# Mutations in a nanobody directed at a Chryseolinea YCII-related protein

Target, a YCII-related domain-containing protein from Chryseolinea: MDKKYFVMKLIPPRADFALTMSDAERNVMLQHIEYWKPSLENGKLLVYGPVLDPKGVWGLAIVCVESEDEARALMSKDPALTINTYEMYPMRASVKQ

Starting nanobody (VHH): QVQLQESGGGLVQAGGSLRLSCAASGSTDSIFLMGWYRQAPGKQRELLASILINGATKYADSVKDRFTISRDNAKNTVYLQINSLKPEDTAVYYCNSQAWYSSDGFYDYWGQGTQVTVSS

A model of the two together, with the target as the first chain:
Amino acid sequence: MDKKYFVMKLIPPRADFALTMSDAERNVMLQHIEYWKPSLENGKLLVYGPVLDPKGVWGLAIVCVESEDEARALMSKDPALTINTYEMYPMRASVKQ
Amino acid sequence: QVQLQESGGGLVQAGGSLRLSCAASGSTDSIFLMGWYRQAPGKQRELLASILINGATKYADSVKDRFTISRDNAKNTVYLQINSLKPEDTAVYYCNSQAWYSSDGFYDYWGQGTQVTVSS
Repeated sequence: MDKKYFVMKLIPPRADFALTMSDAERNVMLQHIEYWKPSLENGKLLVYGPVLDPKGVWGLAIVCVESEDEARALMSKDPALTINTYEMYPMRASVKQ
Repeated sequence: QVQLQESGGGLVQAGGSLRLSCAASGSTDSIFLMGWYRQAPGKQRELLASILINGATKYADSVKDRFTISRDNAKNTVYLQINSLKPEDTAVYYCNSQAWYSSDGFYDYWGQGTQVTVSS
């Protein structure tokens, strides 16, 4: 059984996005959070959340899936993409069992 | 579950100042960002200032020279210093908290509001 790990960086439309969200942007981010909930519950999403980077808050997700295609499918269906962009990279991971 | 209570509003003459307070209670360790909004009768609610848990702040252009947001971590309280008040600043001022829970993600909380009335 191959476990494959990917890191995803959710890049906001502007550096001060977290501090300045409009109501429409807040609604998108609520949908984004609801979108990822099942993956957190089934174990495919290992960790996610905002990163308090002094240059501007951005989002981190780390997934454990069976293929790159599966990771890409999870990423591409995220409602956050209507206003944000993603970078995705393969990684190696040591995780607690 | 975060509860927010605003205070410090009231009647003040034009040119005066007030310090609004927002005390947070409950699951305060989950708070990610606090913000101040206002809403005047017949108008849409307006974001005035926000502060992240790391101390970063942002102000609406309309108030950035007169208003200051600050935080007292020991009291779980955020303040809005509002200076050089004008009659058009008359509104209900609301505190907002955005919380991030490790198992549940993001939630919004709102206070009941505090009235600021600026007389000419």

Residues are numbered sequentially along each chain, not by an antibody scheme. All structures here are computational predictions, and every outcome is calculated from the modelled interface rather than measured.

The site is largely hydrophobic. The target presents Leu19, Thr20, Arg26, Leu30 and Ile33 on helices, Tyr48, Gly49 and Pro50 on a strand, and Asp16, Leu52 and Val57 on loops. In the starting model, the binder's CDR2 gathers around target Leu19, CDR1 lies against target Pro50, Leu52 and Val57, and CDR3 covers the strand together with target Leu30 and Ile33. Target Asp16 and Arg26 form salt bridges with the binder. Both chains have a leucine at position 52.

Each trial is made from, and compared with, the best design so far, called the baseline. The starting nanobody is the first baseline.

Trial 1. Ser50→Leu replaces a CDR2 serine that rests against target Leu19 and hydrogen-bonds to its backbone. The variant scores below the baseline and is set aside. Leucine still touches target Leu19, but its side chain cannot make the hydrogen bond. Binder Leu33 also leaves target Leu19, and binder Tyr37 loses its hydrogen bond to target Arg26, while binder Phe32 picks up target Ala18. The lost hydroxyl and the added bulk probably both count against leucine.

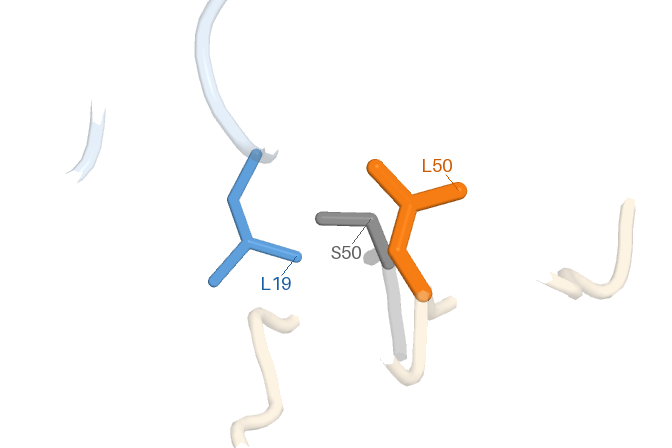
Ser50→Leu beside target Leu19, with the old side chain in gray, the new one in orange and the target in blue. These views use one predicted model apiece and draw its polar contacts as dashes; some don't hold up in repeat predictions, and the text doesn't count them.

Trial 2. Lys58→Glu reverses the charge of a CDR2 residue that forms a salt bridge with target Asp16 and lies along target Leu19 and Thr20. The modelled interface deteriorates, so lysine stays. The glutamate touches target Asp16 and Leu19 but not Thr20, and binder Phe32 loses target Val57. The likely cause is that two neighboring carboxylates repel where opposite charges once attracted.

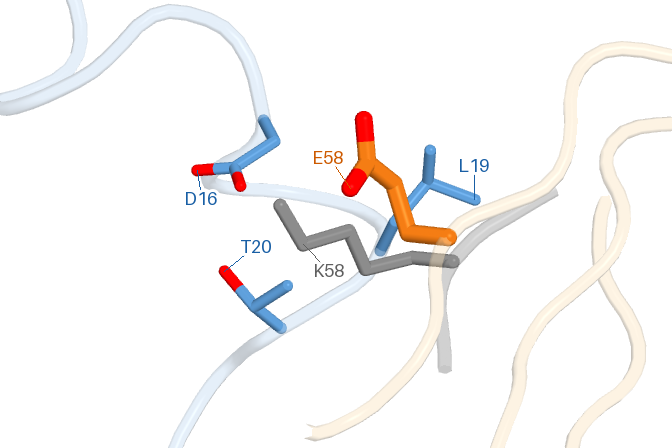
Lys58→Glu with target Asp16, Leu19 and Thr20.

Trial 3. Ile51→Glu + Leu52→Phe alters adjacent CDR2 residues. The isoleucine only grazes target Leu19, whereas the leucine sits against target Leu19 and Val57. The pair is computed to be unfavorable and is dropped. Binder Glu51 remains marginal to the interface, and Phe52 keeps target Val57 but trades target Leu19 for target Leu52. Binder Phe32 loses target Pro50 and Val57, and binder Ile53 loses target Leu52. The ring may crowd its neighbors, although the new charge at position 51 could also be responsible.

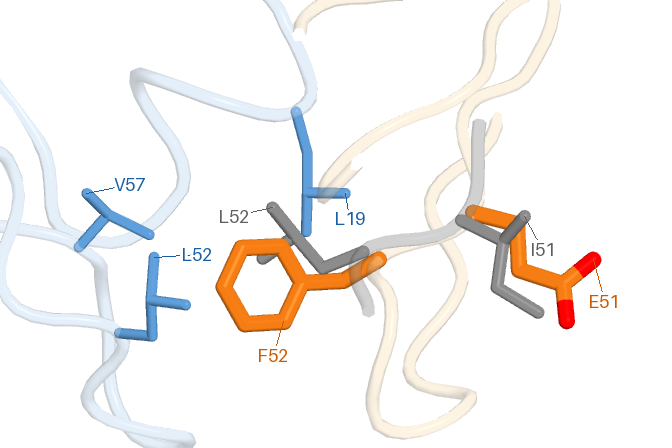
Ile51→Glu + Leu52→Phe with target Leu19, Leu52 and Val57.

Trial 4. Phe32→Val changes the CDR1 side chain that spans target Pro50, Leu52 and Val57. This design is predicted to bind worse, and the baseline stands. The variant cannot be placed reliably on the target, so its contacts are unknown. Valine is plausibly too short to cover a hydrophobic patch that suits a broad aromatic ring.

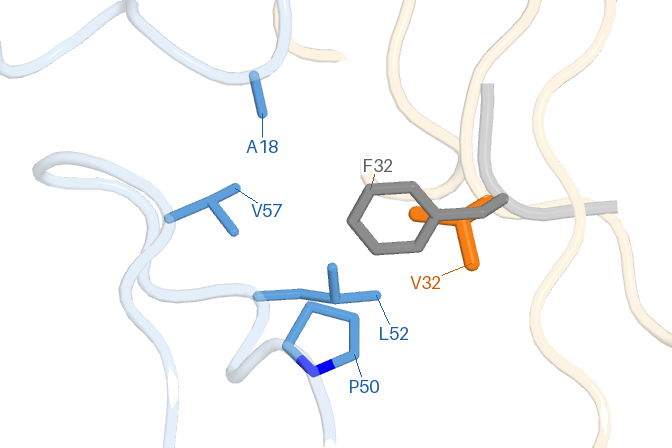
Phe32→Val with target Ala18, Pro50, Leu52 and Val57.

Trial 5. Ser102→Phe + Gly105→Phe puts two rings into CDR3, where the serine has no consistent target partner and the glycine just brushes target Tyr48. The result scores below the baseline, and neither mutation is kept. The binding geometry is too uncertain for contacts to explain this. Replacing glycine may restrict the shape of the loop, but the two mutations cannot be judged separately.

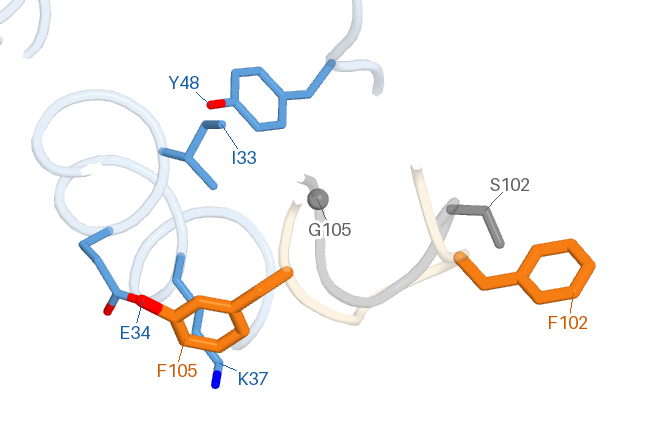
Ser102→Phe + Gly105→Phe with target Ile33, Glu34, Lys37 and Tyr48.

Trial 6. Leu52→Val shortens the binder side chain that contacts target Leu19 and Val57. The mutation is computed to be unfavorable, and leucine is retained. Valine holds target Leu19 but no longer reaches target Val57, which binder Phe32 also loses. Binder Leu33 gains target Ala18, apparently too little to offset the thinner packing around target Val57.

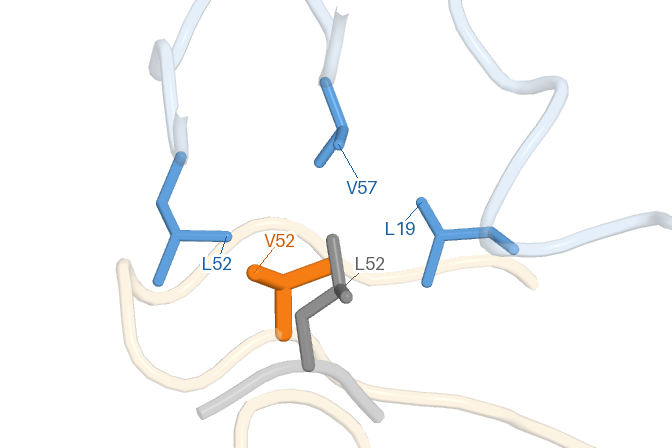
Binder Leu52→Val with target Leu19, Leu52 and Val57.

Trial 7. Leu52→Gln + Ser103→Tyr exchanges the binder leucine on target Leu19 and Val57 for a polar residue, and enlarges a CDR3 serine that skims target Leu40. The design scores about level with the baseline, which remains in place. The binder shifts on the target. Its Gln52 touches target Leu52 and hydrogen-bonds to the backbone of target Asp53, while its Tyr103 lies against target Glu41 and hydrogen-bonds to it. Binder Tyr37 leaves target Arg26 and takes over from binder Ser50 in bonding to the target Leu19 backbone. Binder Leu47 and Ala56 gain target Leu19 and Pro54, respectively, and binder Phe32 loses target Val57. Gains and losses seem to cancel in this different arrangement.

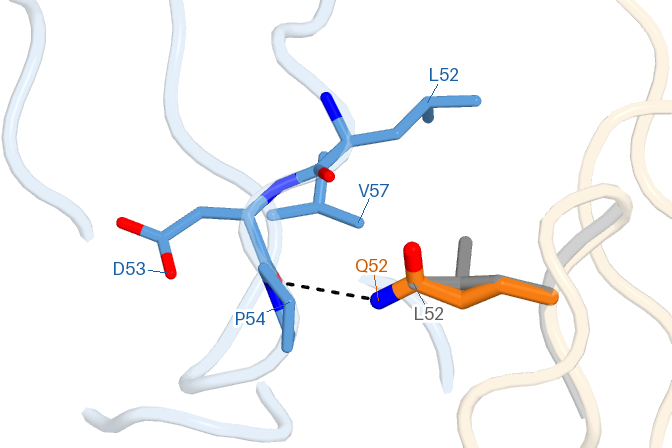
Binder Leu52→Gln, with the old binder superimposed on the new pose, beside target Leu52, Asp53, Pro54 and Val57.

Trial 8. Ala56→Gly removes a CDR2 methyl group at a position in only faint contact with target Leu19. The modelled interface deteriorates, and alanine stays. Glycine is just as peripheral, but binder Phe32 loses target Val57 and binder Ile53 loses target Leu52, while binder Leu33 and Lys58 add packing against target Ala18 and Asp16, respectively. The effect is probably indirect, perhaps through a more flexible loop.

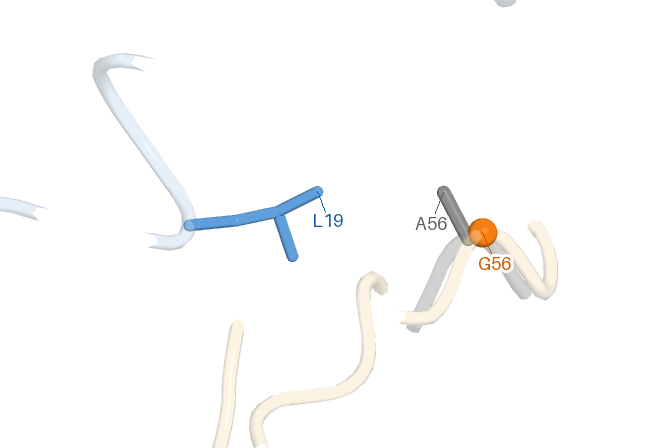
Ala56→Gly with target Leu19.

Trial 9. Asn54→Glu + Phe106→Leu changes a CDR2 residue at the fringe of target Leu52 and a CDR3 ring lying across target Leu30 and Ile33. The variant is predicted to bind worse and is not carried forward. Binder Glu54 settles against target Leu52, but binder Leu106 reaches only target Ile33. Binder Phe32 also loses target Pro50 and Val57, and binder Ile53 loses target Leu52. Reduced hydrophobic coverage is a reasonable explanation, and either mutation could contribute.

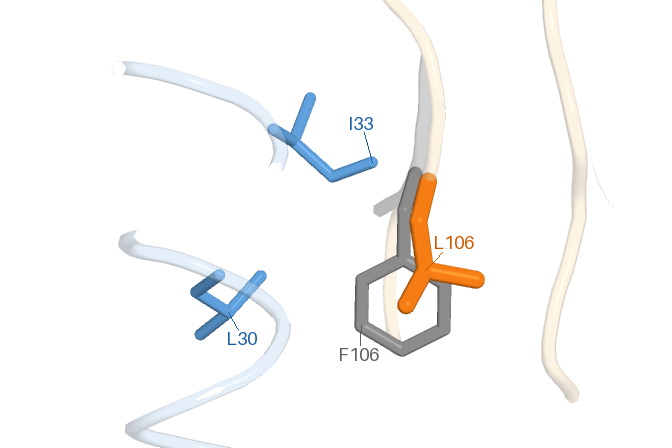
Phe106→Leu with target Leu30 and Ile33.

Trial 10. Ser50→Met + Asp108→Trp replaces the serine bonded to the target Leu19 backbone and the CDR3 aspartate that forms a salt bridge with target Arg26. The combination scores below the baseline and is discarded. No dependable model of the complex emerges. Neither new side chain can reproduce the polar interaction of the old one, which may account for the result, though their shares are unknown.

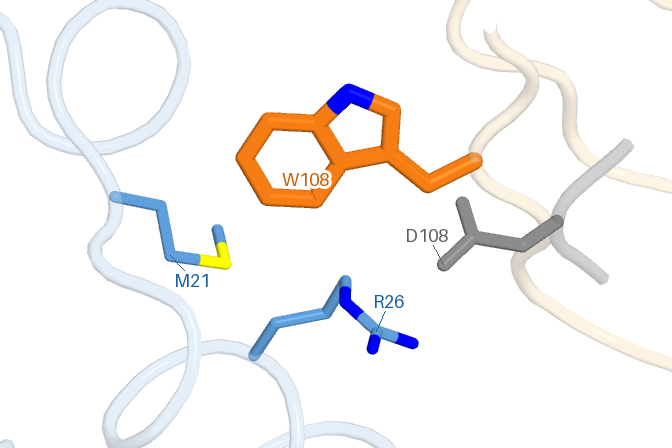
Asp108→Trp with target Met21 and Arg26.

Trial 11. Phe32→Trp enlarges the CDR1 ring resting on target Pro50, Leu52 and Val57. The modelled interface improves, and this design becomes the baseline. Tryptophan keeps those partners and adds target Ala18. Elsewhere, binder Lys58 adds packing against target Asp16, binder Leu33 and Ile53 release target Leu19 and Leu52, respectively, and binder Arg45 comes near the like-charged target Arg26. Taken with the valine of trial 4, this suggests that the patch rewards a wide aromatic surface.

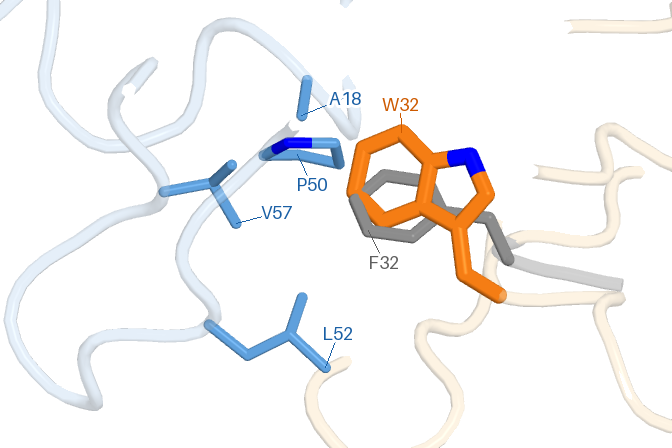
Phe32→Trp with target Ala18, Pro50, Leu52 and Val57.

Trial 12. Leu52→Met substitutes an unbranched chain for the binder leucine that meets target Leu19 and Val57. The change is computed to be unfavorable, leaving the Trp32 baseline as it is. Methionine has the same partners. Binder Leu33 and Ile53 regain target Leu19 and Leu52, binder Arg45 moves away from target Arg26, and binder Lys58 loses its extra packing against target Asp16. These contacts do not clearly explain the result; the cost of ordering a more flexible side chain is one possibility.

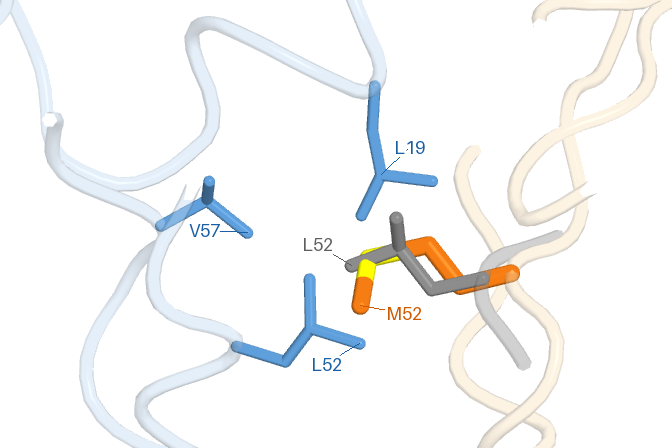
Binder Leu52→Met with target Leu19, Leu52 and Val57.

Trial 13. Ser50→Ile + Lys58→Trp makes two CDR2 positions hydrophobic. The serine hydrogen-bonds to the target Leu19 backbone, and the lysine pairs with target Asp16 while lying along target Leu19 and Thr20. The design scores far below the baseline and is dropped. Its placement on the target is unresolved. Probably the loss of polar anchors is compounded by crowding around target Leu19, but neither mutation is tested alone.

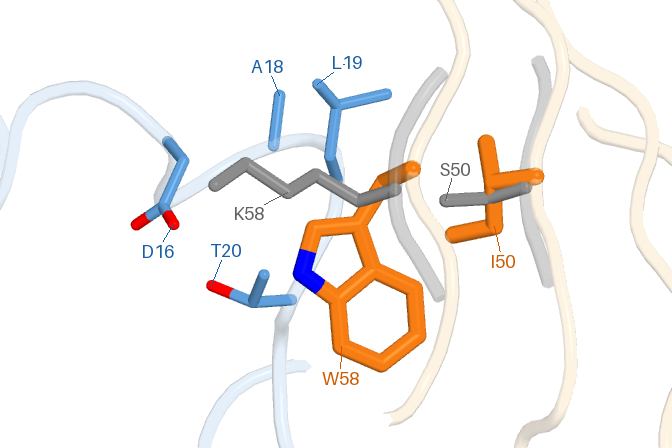
Ser50→Ile + Lys58→Trp with target Asp16, Ala18, Leu19 and Thr20.

Trial 14. Ile31→Phe + Ser103→Arg changes one residue in CDR1 and one in CDR3, neither in persistent contact with the target in this baseline. The variant is predicted to bind better, and both mutations join Trp32 in the baseline. The new side chains also lack a regular target partner, while binder Trp32 loses target Ala18 and binder Leu52 loses target Val57. The contacts therefore do not explain the gain, and it cannot be assigned to either mutation.

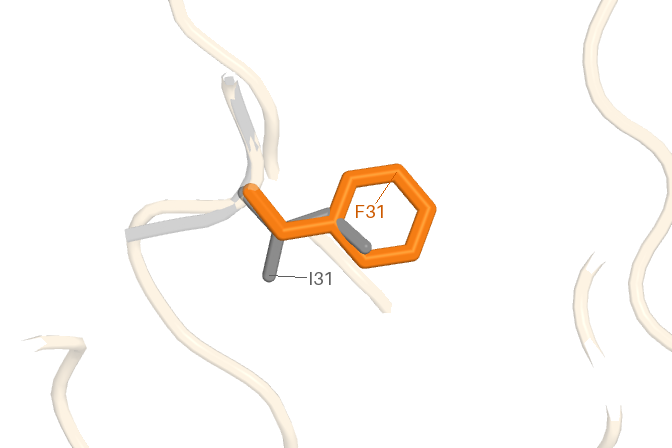
Ile31→Phe, with no target residue near enough to be drawn.

Trial 15. Ser50→Val places a small branched side chain where serine touches target Leu19 and bonds to its backbone. The modelled interface deteriorates sharply, so serine is kept. Valine preserves the packing but not the hydrogen bond. In the binder framework, Leu47 loses target Thr20, and Arg45 loses a salt bridge with target Asp23 as well as its proximity to target Arg26. Every replacement tried at position 50 is both larger and less polar than serine, suggesting a tight space that favors a hydroxyl.

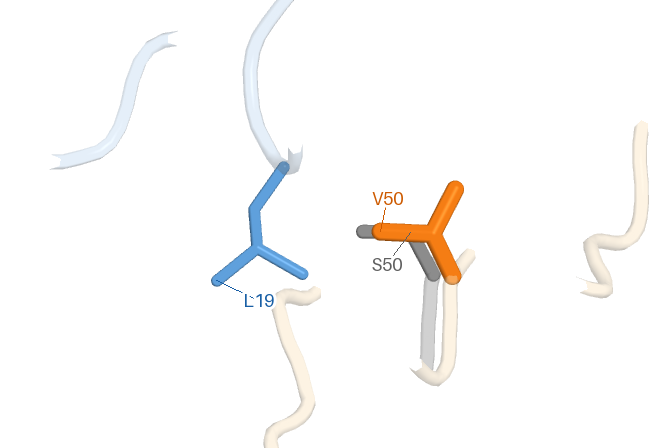
Ser50→Val with target Leu19.

Trial 16. Asn54→Thr alters a CDR2 residue that, in this baseline, rests against target Leu52. The variant scores above the baseline and replaces it. Threonine keeps that contact, binder Trp32 and Leu33 both gain target Ala18, and binder Leu52 recovers target Val57. The compact, branched side chain may help CDR2 sit in a way that lets nearby hydrophobic residues pack more fully.

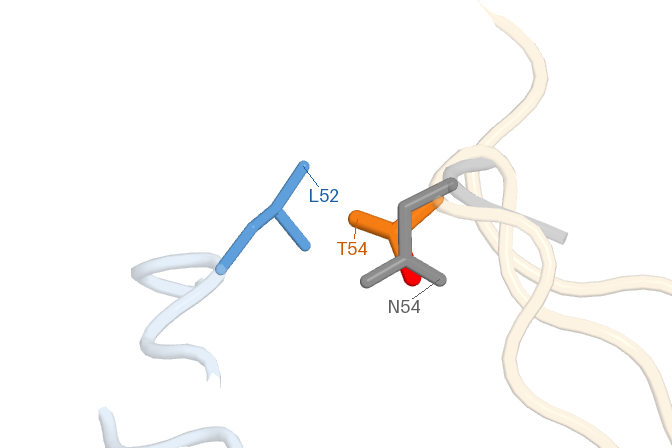
Asn54→Thr with target Leu52.

The best design overall is that of trial 16, carrying Ile31→Phe + Phe32→Trp + Asn54→Thr + Ser103→Arg. It scores far above the starting nanobody, and its interface is predicted with confidence.

Final nanobody: QVQLQESGGGLVQAGGSLRLSCAASGSTDSFWLMGWYRQAPGKQRELLASILITGATKYADSVKDRFTISRDNAKNTVYLQINSLKPEDTAVYYCNSQAWYSRDGFYDYWGQGTQVTVSS

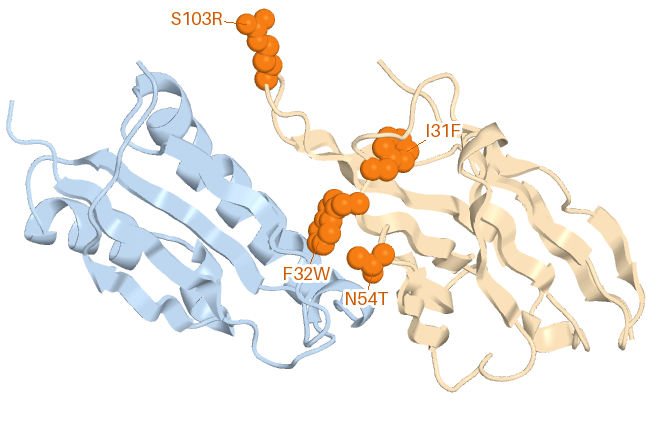
The final complex, with the target in pale blue, the binder in pale orange and the side chains that differ from the start as orange spheres.

For this target, the predictions favor broad hydrophobic coverage. A large aromatic residue at binder position 32, tryptophan being the best tried, covers target Ala18, Pro50, Leu52 and Val57. In CDR2, leucine at 52 spans target Leu19 and Val57, and threonine at 54 is preferred to asparagine beside target Leu52. In CDR3, binder Trp100, which is never varied, covers target Ile33 and the Tyr48 to Pro50 strand, and binder Phe106 covers target Leu30 and Ile33. Binder Phe31 and Arg103 are favored as a pair, for no evident structural reason.

The predictions also favor specific polar partners: a small hydrogen-bonding serine at binder position 50 for the target Leu19 backbone, and a positive lysine at 58 for target Asp16. In the final model, target Arg26 receives a salt bridge from binder Asp108, a hydrogen bond from binder Asn96 and packing from binder Trp110, while binder Arg45 pairs with target Asp23. The binder changes that the predictions argue against are a larger hydrophobic residue at 50, an acid at 58, a small side chain at 32, valine or methionine at 52, and glycine at 56. Replacements of binder Ile51, Ser102, Gly105, Phe106 and Asp108 are tested only within unfavorable pairs, so the case against them is less certain.